# Fitting a nanobody to the strands of a DUF1488 protein

A protein surface that mixes charged and greasy side chains poses an awkward problem: a binder has to cover the nonpolar patches without stranding the polar groups beside them. The target here, a DUF1488 domain-containing protein from Planctomyces sp. SH-PL14, offers such a mixture along its strands and adjoining loops.

Target sequence: MAKHVEFTGKREYLFERNAVRFGAIVDGVPTWCIISEEAITAGGLPCSNALDLLRVFDQRFREVEAASRRRIDKADPNSEIVITRADLENG

Starting nanobody: DVQLVESGGGLVQAGGSLGLSCAASGTISKILVAGWYRQAPGKQREMVATSTESGYKYYADSAKGRFTISRDNAKNTVYLQMNSLKPEDTAVYYCNYFAEEGYGGFGEYWGQGTQVTVSS

Modelled complex:
Amino acid sequence: MAKHVEFTGKREYLFERNAVRFGAIVDGVPTWCIISEEAITAGGLPCSNALDLLRVFDQRFREVEAASRRRIDKADPNSEIVITRADLENG
Amino acid sequence: DVQLVESGGGLVQAGGSLGLSCAASGTISKILVAGWYRQAPGKQREMVATSTESGYKYYADSAKGRFTISRDNAKNTVYLQMNSLKPEDTAVYYCNYFAEEGYGGFGEYWGQGTQVTVSS
């Protein structure tokens, strides 16, 4: 049974992980989702700083959203959701 | 800077009712989800009820039909009306806000918890 997922529309750069963190609401429960620079830029998209990374994230958000929904459907509701390069490619 | 404060907990006999409220002590821009969680000794914290900004309400199976969540967005306050209480409802109840922050970020806020004890 598919979970009900709403994405918050907000995202932020995580310096320590060189990644973008974004929020989802999964069956009414807030959940953090993370995607690394390596995953989001795997298609050769240029990225030289945090603002570029957020721009790339926004450009690819439809792909990220689809991958996130698939990962969330399989995940433990209490765990952080990490989106991989493979997750993007399976969409 | 932002603190959530629960109130309304206490001791009640089985079959009784309690109303919980949760207020923020600071400014919160936009609350995307407000909710109540509980934790009994030796157990994991579990969702009891949440209310999204879009208007959806979610209840744990153990709460459906007995508990009602509501929000007062003007006061940034969330309430939980608990009816037909059972000893199994005994727990510390925490309110939780998931909110937008300025500069494109967001935050998750928890209260300190309020004890609800339901005696047989």

Residues are numbered sequentially along each chain, not by an antibody scheme. All structures and binding effects here are computed, and it would take experiments to confirm them. Each design is compared with the parent sequence, the best so far, which changes only when a design improves on it. The starting nanobody has no reliable modelled position on the target.

## CDR2 and the CDR3 loop

The first design puts serine in place of Tyr56 in CDR2 and leucine in place of Phe106 in CDR3. Predicted affinity increases sharply, and this becomes the parent sequence. The nanobody now has a defined pose, with Leu106 packed against the target's Lys10, Arg11, Glu12 and Trp32 and its backbone hydrogen-bonded to Glu12. Ser56 just grazes the target's Glu6. Smaller side chains may let the surfaces meet, though neither mutation can be credited alone.

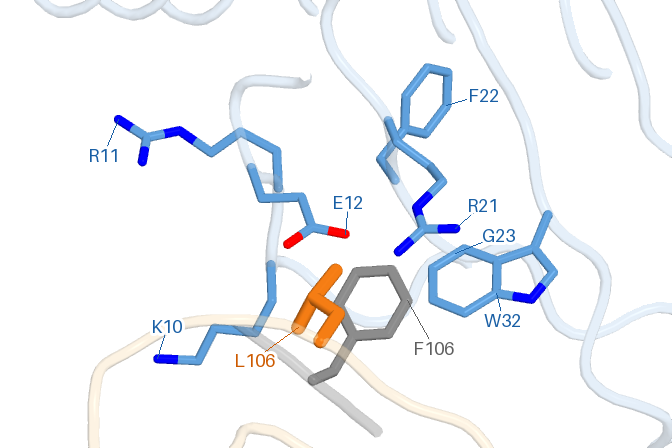
Leucine in place of Phe106 near Lys10, Arg11, Glu12 and Trp32, with the old side chain gray, the new one orange and target residues blue. Throughout, dashed lines are the polar contacts of just the one model drawn; some don't hold up in repeat predictions, and the text doesn't count them.

With arginine in place of Gly105, the modelled interface improves, and the mutation joins the parent sequence. Both residues make only glancing contact with the target's Glu12, so the contacts do not explain the gain. Longer-range attraction between arginine and that glutamate is one possibility.

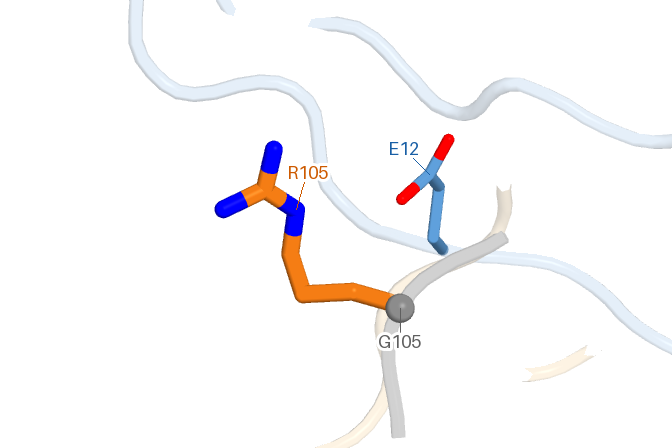
Arginine in place of Gly105, beside the target's Glu12.

Isoleucine in place of Lys57 in CDR2 leaves predicted affinity about the same. Neither side chain touches the target consistently, and a new hydrogen bond from the binder's Ser54 to the target's Glu6 brings no clear benefit.

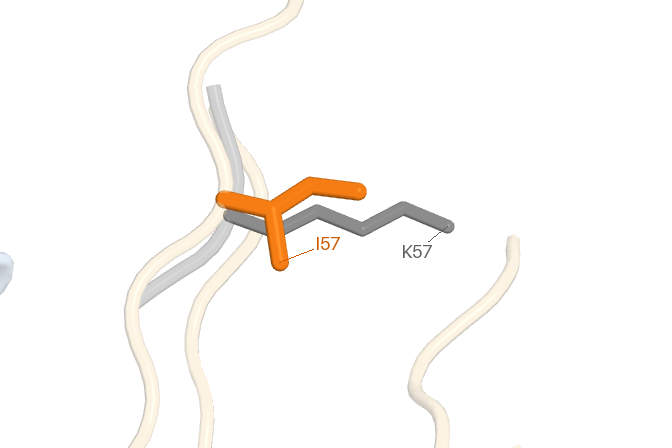
Isoleucine in place of Lys57, with no target residue close enough to draw.

Next come serine in place of Tyr103 and aspartate in place of Glu108, both in CDR3. The modelled interface deteriorates. Position 103 has no steady target contact either way, while position 108 goes from brushing the target's Pro30 and Trp32 to brushing only Trp32. Such small differences hardly account for the loss.

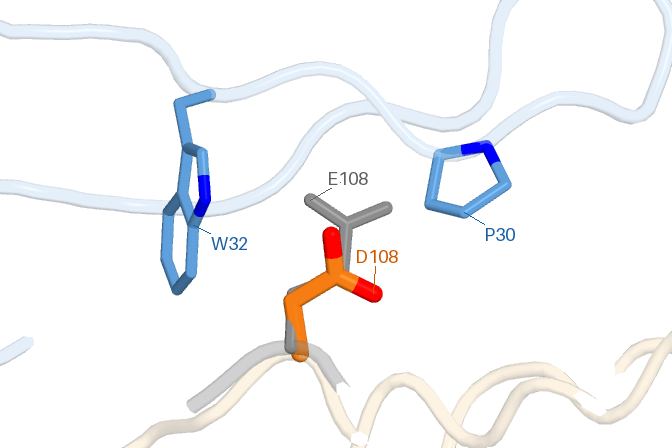
Aspartate in place of Glu108, near the target's Pro30 and Trp32.

Leucine in place of Tyr58, together with valine in place of Gly107, makes predicted affinity decrease steeply, and no reliable pose remains. In the parent, Tyr58 hydrogen-bonds to the target's His4 and Glu6 and rests against His4, Asp27 and Gly28. Leucine has neither the hydroxyl nor the flat ring for that job. Valine could also crowd the spot where Gly107 skims the target's Trp32, so either mutation may be responsible.

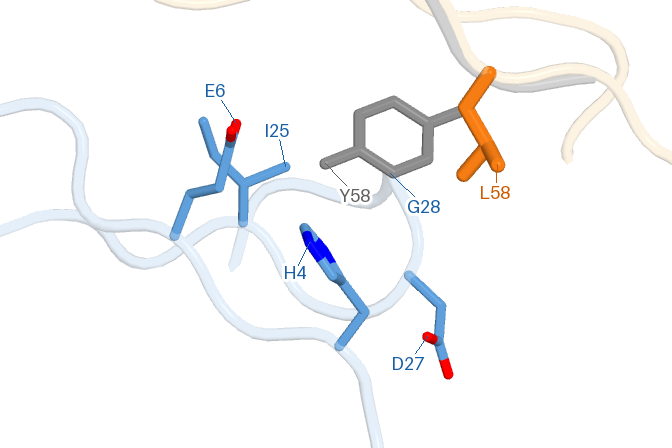
Leucine in place of Tyr58, laid onto the parent's pose near the target's His4, Glu6, Asp27 and Gly28.

## CDR1 and the contacts around Lys10

In CDR1, glutamate in place of Lys30 and alanine in place of Val33 leave the modelled interface about as good as before. The binder's Lys30 sits near a like charge, the target's Lys10, and glutamate turns that encounter into a salt bridge. Alanine keeps valine's contact with the target's Ile25 but loses Pro30, while the binder's Thr52 and Ser54 gain hydrogen bonds to Glu6.

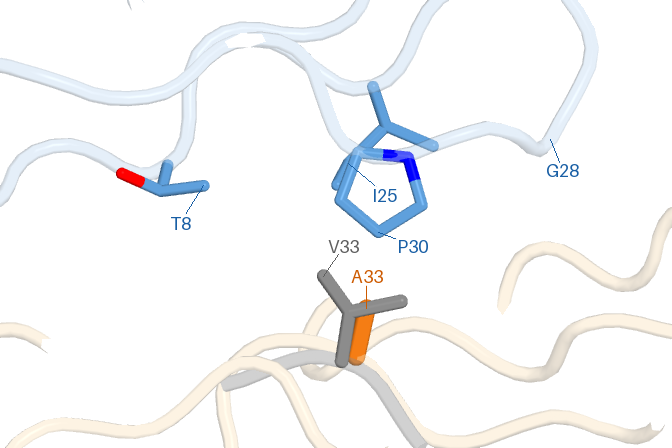
Alanine in place of Val33, near the target's Ile25 and Pro30.

Pairing glutamate in place of Lys30 with alanine in place of Gly104 also leaves predicted affinity essentially unchanged. The salt bridge to Lys10 forms again. Gly104 lightly touches the target's Arg11 and Glu12, and alanine only Glu12. An exposed salt bridge may earn little because water already solvates both charges well.

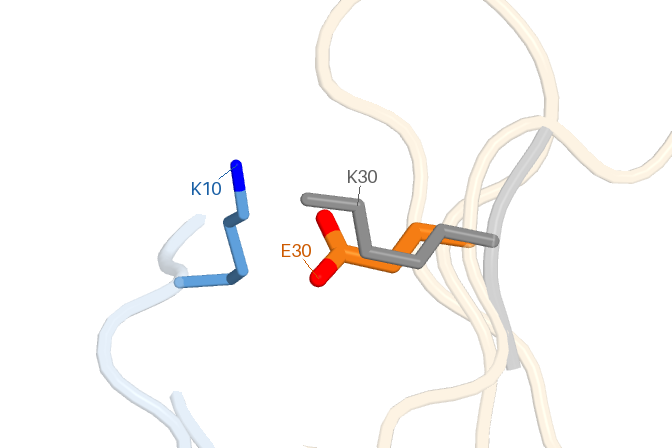
Glutamate in place of Lys30, beside the target's Lys10.

With isoleucine in place of Leu106, predicted affinity decreases. The isomer touches the same target residues, Lys10, Arg11, Glu12 and Trp32, and keeps the backbone hydrogen bond. The contacts offer no explanation, but branching next to the backbone may fit this spot less comfortably.

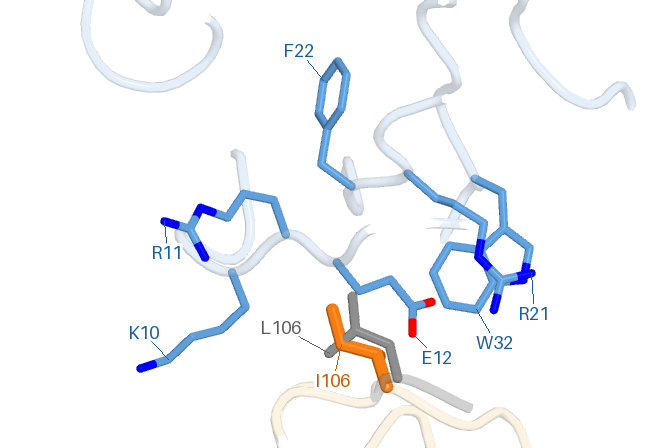
Isoleucine in place of Leu106, among the target's Lys10, Arg11, Glu12 and Trp32.

## The patch around Ile25, Pro30 and Trp32

The next design has threonine in place of Ser56 and isoleucine in place of Phe98. The modelled interface deteriorates badly, losing its defined pose. In the current parent, Ser56 hydrogen-bonds to the target's Glu6, and Phe98 in CDR3 lies against Thr8, Gly23, Pro30 and Trp32. A broad ring suits the space over a glycine, and isoleucine probably covers it poorly. Threonine keeps a hydroxyl, but its extra methyl could also interfere.

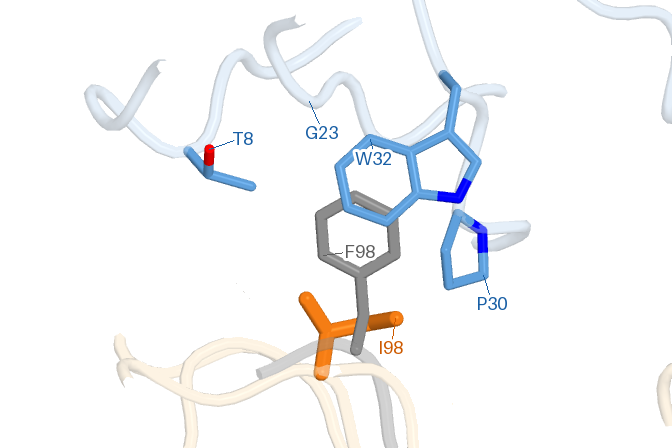
Isoleucine in place of Phe98, near the target's Thr8, Gly23, Pro30 and Trp32.

Methionine in place of Val33 causes a large decrease in predicted affinity on its own. Valine nestles against the target's Ile25 and Pro30, whereas the methionine design finds no dependable pose. Since alanine was tolerated, the likely trouble is too long a side chain for the space.

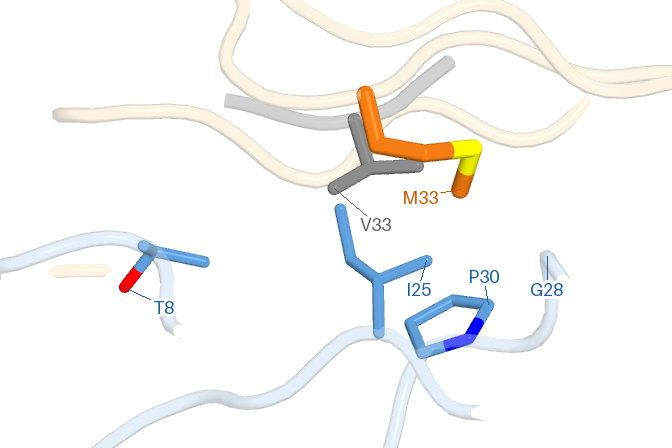
Methionine in place of Val33, near the target's Thr8, Ile25, Gly28 and Pro30.

Valine in place of Ala99 makes no real difference to the modelled interface. Although it neighbors Phe98, this CDR3 position has no lasting target contact with either side chain.

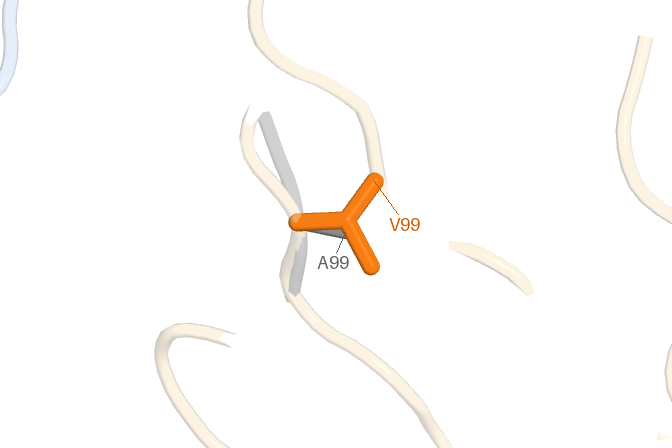
Valine in place of Ala99, with no target residue within drawing range.

## CDR1 and CDR3 beside Lys10 and Trp32

Predicted affinity holds steady with glutamate in place of Lys30 and aspartate in place of Glu108. The salt bridge to the target's Lys10 returns, and Asp108 settles against Trp32, which glutamate only grazed. Neither contact translates into an overall gain.

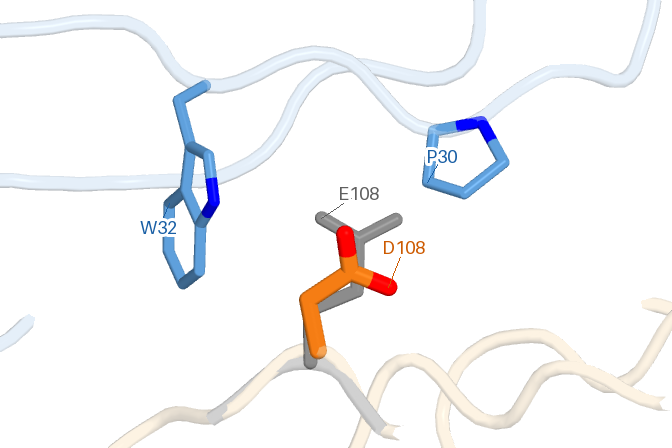
Aspartate in place of Glu108, alongside the target's Pro30 and Trp32.

Arginine in place of Ser29, again with aspartate in place of Glu108, leaves the modelled interface comparable to the parent's. Ser29 has no steady contact, while arginine brings another positive charge near the target's Lys10, and Asp108 again leans on Trp32. This edge of CDR1 seems fairly indifferent to charge.

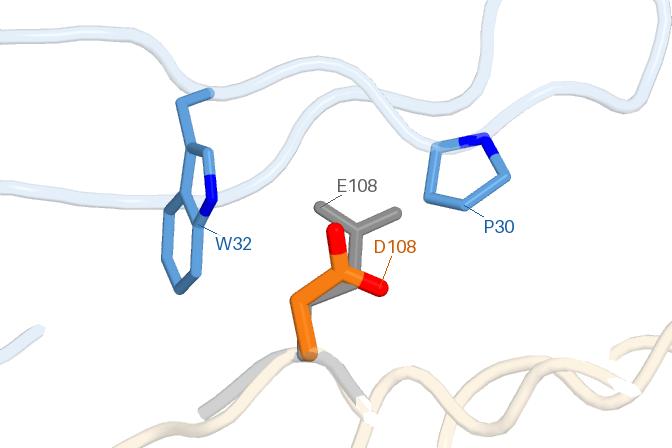
Aspartate in place of Glu108, with the target's Pro30 and Trp32 nearby.

Alone, alanine in place of Val33 has little effect on predicted affinity. It again keeps the target's Ile25 and gives up Pro30, while the binder's Thr52 and Ser54 hydrogen-bond to Glu6. Those CDR2 contacts may offset the lost packing.

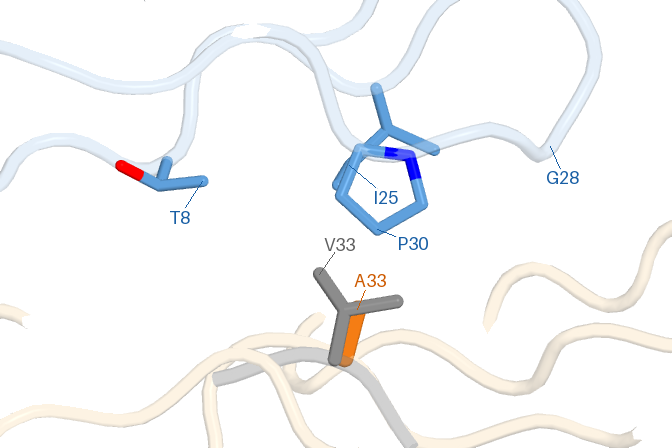
Alanine in place of Val33, facing the target's Ile25 and Pro30.

With glutamate in place of Arg105 and tyrosine in place of Leu106, the modelled interface deteriorates severely and no clear pose survives. Glutamate would put a negative charge near the target's Glu12. Tyrosine would bring a bulky ring to leucine's seat against Lys10, Arg11, Glu12 and Trp32, recalling the starting phenylalanine. Either could be the cause.

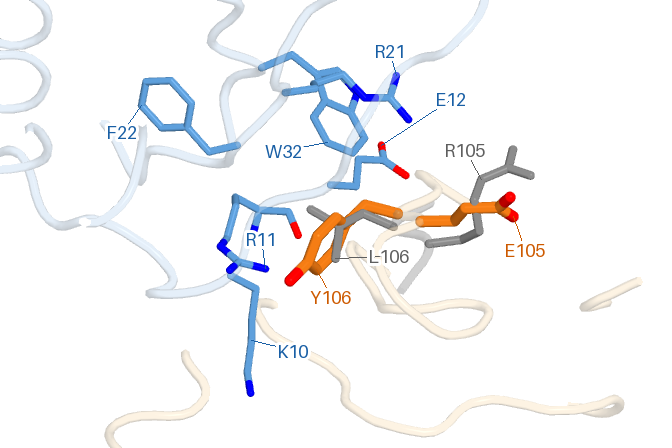
Tyrosine in place of Leu106 and glutamate in place of Arg105, laid onto the parent's pose near the target's Lys10, Arg11, Glu12 and Trp32.

Aspartate in place of Glu108, by itself, leaves predicted affinity about level. The shorter side chain loses a faint contact with the target's Pro30 and only brushes Trp32. This points to serine in place of Tyr103 as the likelier cause of the earlier loss, perhaps through the shape of CDR3.

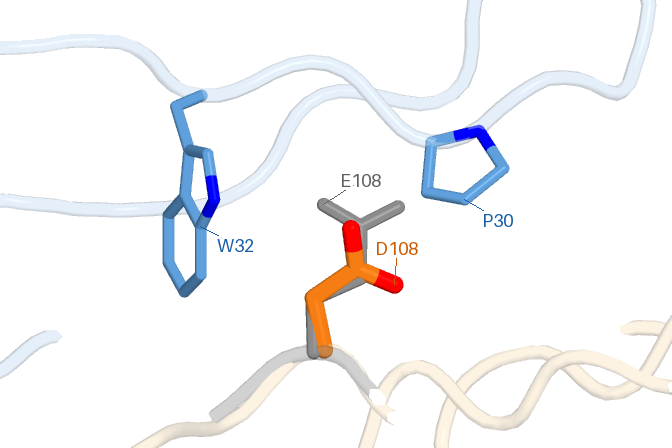
Aspartate in place of Glu108, next to the target's Pro30 and Trp32.

## Around the target's Gly28 and Pro30

Phenylalanine in place of Asn96 and threonine in place of Gly104, both in CDR3, make predicted affinity decrease markedly. The ring packs against the target's Pro30, which asparagine scarcely reached, but Thr104 loses glycine's light contacts with Arg11 and Glu12. Elsewhere, the binder's Lys30 and Leu32 part from Lys10, and its framework Met47 leaves Val29. The local gain seems to come with a shift of the whole nanobody.

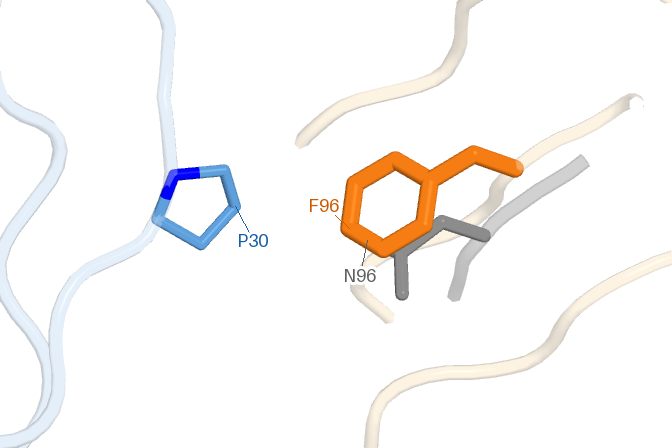
Phenylalanine in place of Asn96, beside the target's Pro30.

In CDR2, alanine in place of Thr50 and glycine in place of Ser56 make the modelled interface deteriorate sharply, leaving no trustworthy pose. Thr50 rests on the target's Gly28 and hydrogen-bonds to its backbone, while Ser56 bonds to Glu6. Both hydroxyls disappear together, so their separate worth is unknown.

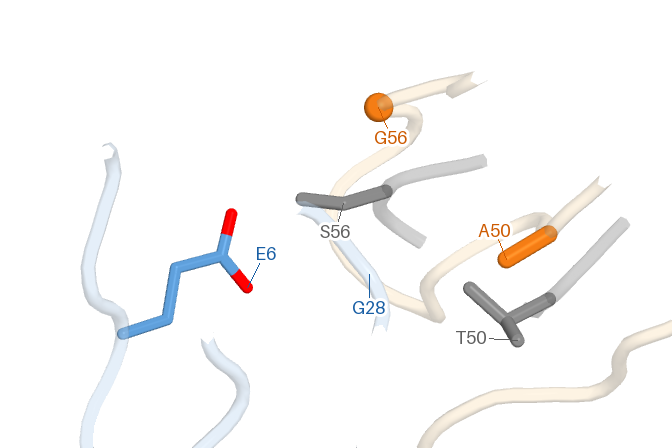
Alanine in place of Thr50 and glycine in place of Ser56, near the target's Gly28 and Glu6.

Methionine in place of Asn96 and tyrosine in place of Gly107 bring a large decrease in predicted affinity. Methionine packs more fully on the target's Pro30, but tyrosine loses glycine's slight touch on Trp32. The binder's Leu106 gains contact with Thr8, while its Lys30 and Leu32 leave Lys10 and its Thr52 leaves Ile25. Added bulk again appears to displace the nanobody, though the two mutations cannot be separated.

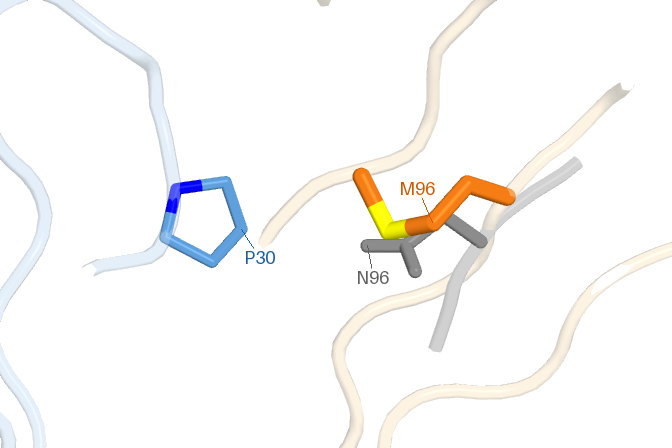
Methionine in place of Asn96, beside the target's Pro30.

## What the target wants

The best design overall carries serine in place of Tyr56, arginine in place of Gly105 and leucine in place of Phe106. Its modelled interface is confidently placed and greatly improved over the start.

Its sequence is: DVQLVESGGGLVQAGGSLGLSCAASGTISKILVAGWYRQAPGKQREMVATSTESGSKYYADSAKGRFTISRDNAKNTVYLQMNSLKPEDTAVYYCNYFAEEGYGRLGEYWGQGTQVTVSS

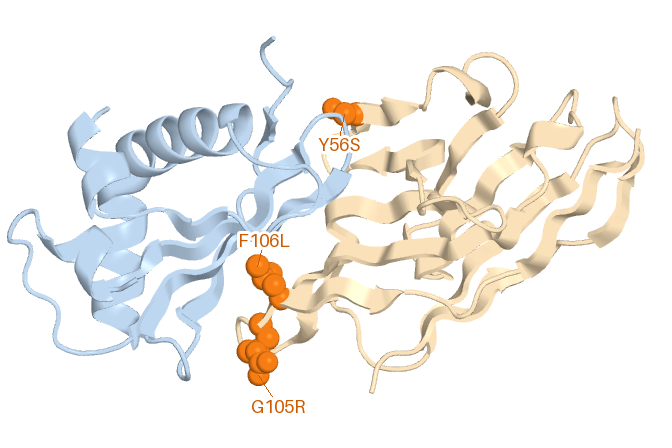
The whole complex, with the target pale blue, the nanobody pale orange and side chains that differ from the start as orange spheres.

The predictions favor closely fitting nonpolar side chains on the target's strands: the binder's Leu106 against Lys10 through Glu12 and Trp32, an aromatic Phe98 over Gly23 and Pro30, and a small valine or alanine at position 33 against Ile25. The binder's Leu32 and Met47 extend this packing, and its Glu100 forms a salt bridge with Lys10, though none of these three was varied.

In CDR2, they favor keeping the hydroxyls of Thr50, Ser56 and Tyr58 for the target's Gly28 backbone, Glu6 and His4, although the evidence comes from paired mutations. Arginine is preferred at position 105, near Glu12, and Tyr103 is probably worth keeping. Charge changes at binder positions 29, 30 and 57 offer little.

The predictions argue against methionine at position 33 and isoleucine at 106 and, less certainly, against rings at 106 and extra bulk at 96 or 107. On this surface, a new contact seems useful only if the rest of the nanobody stays in place.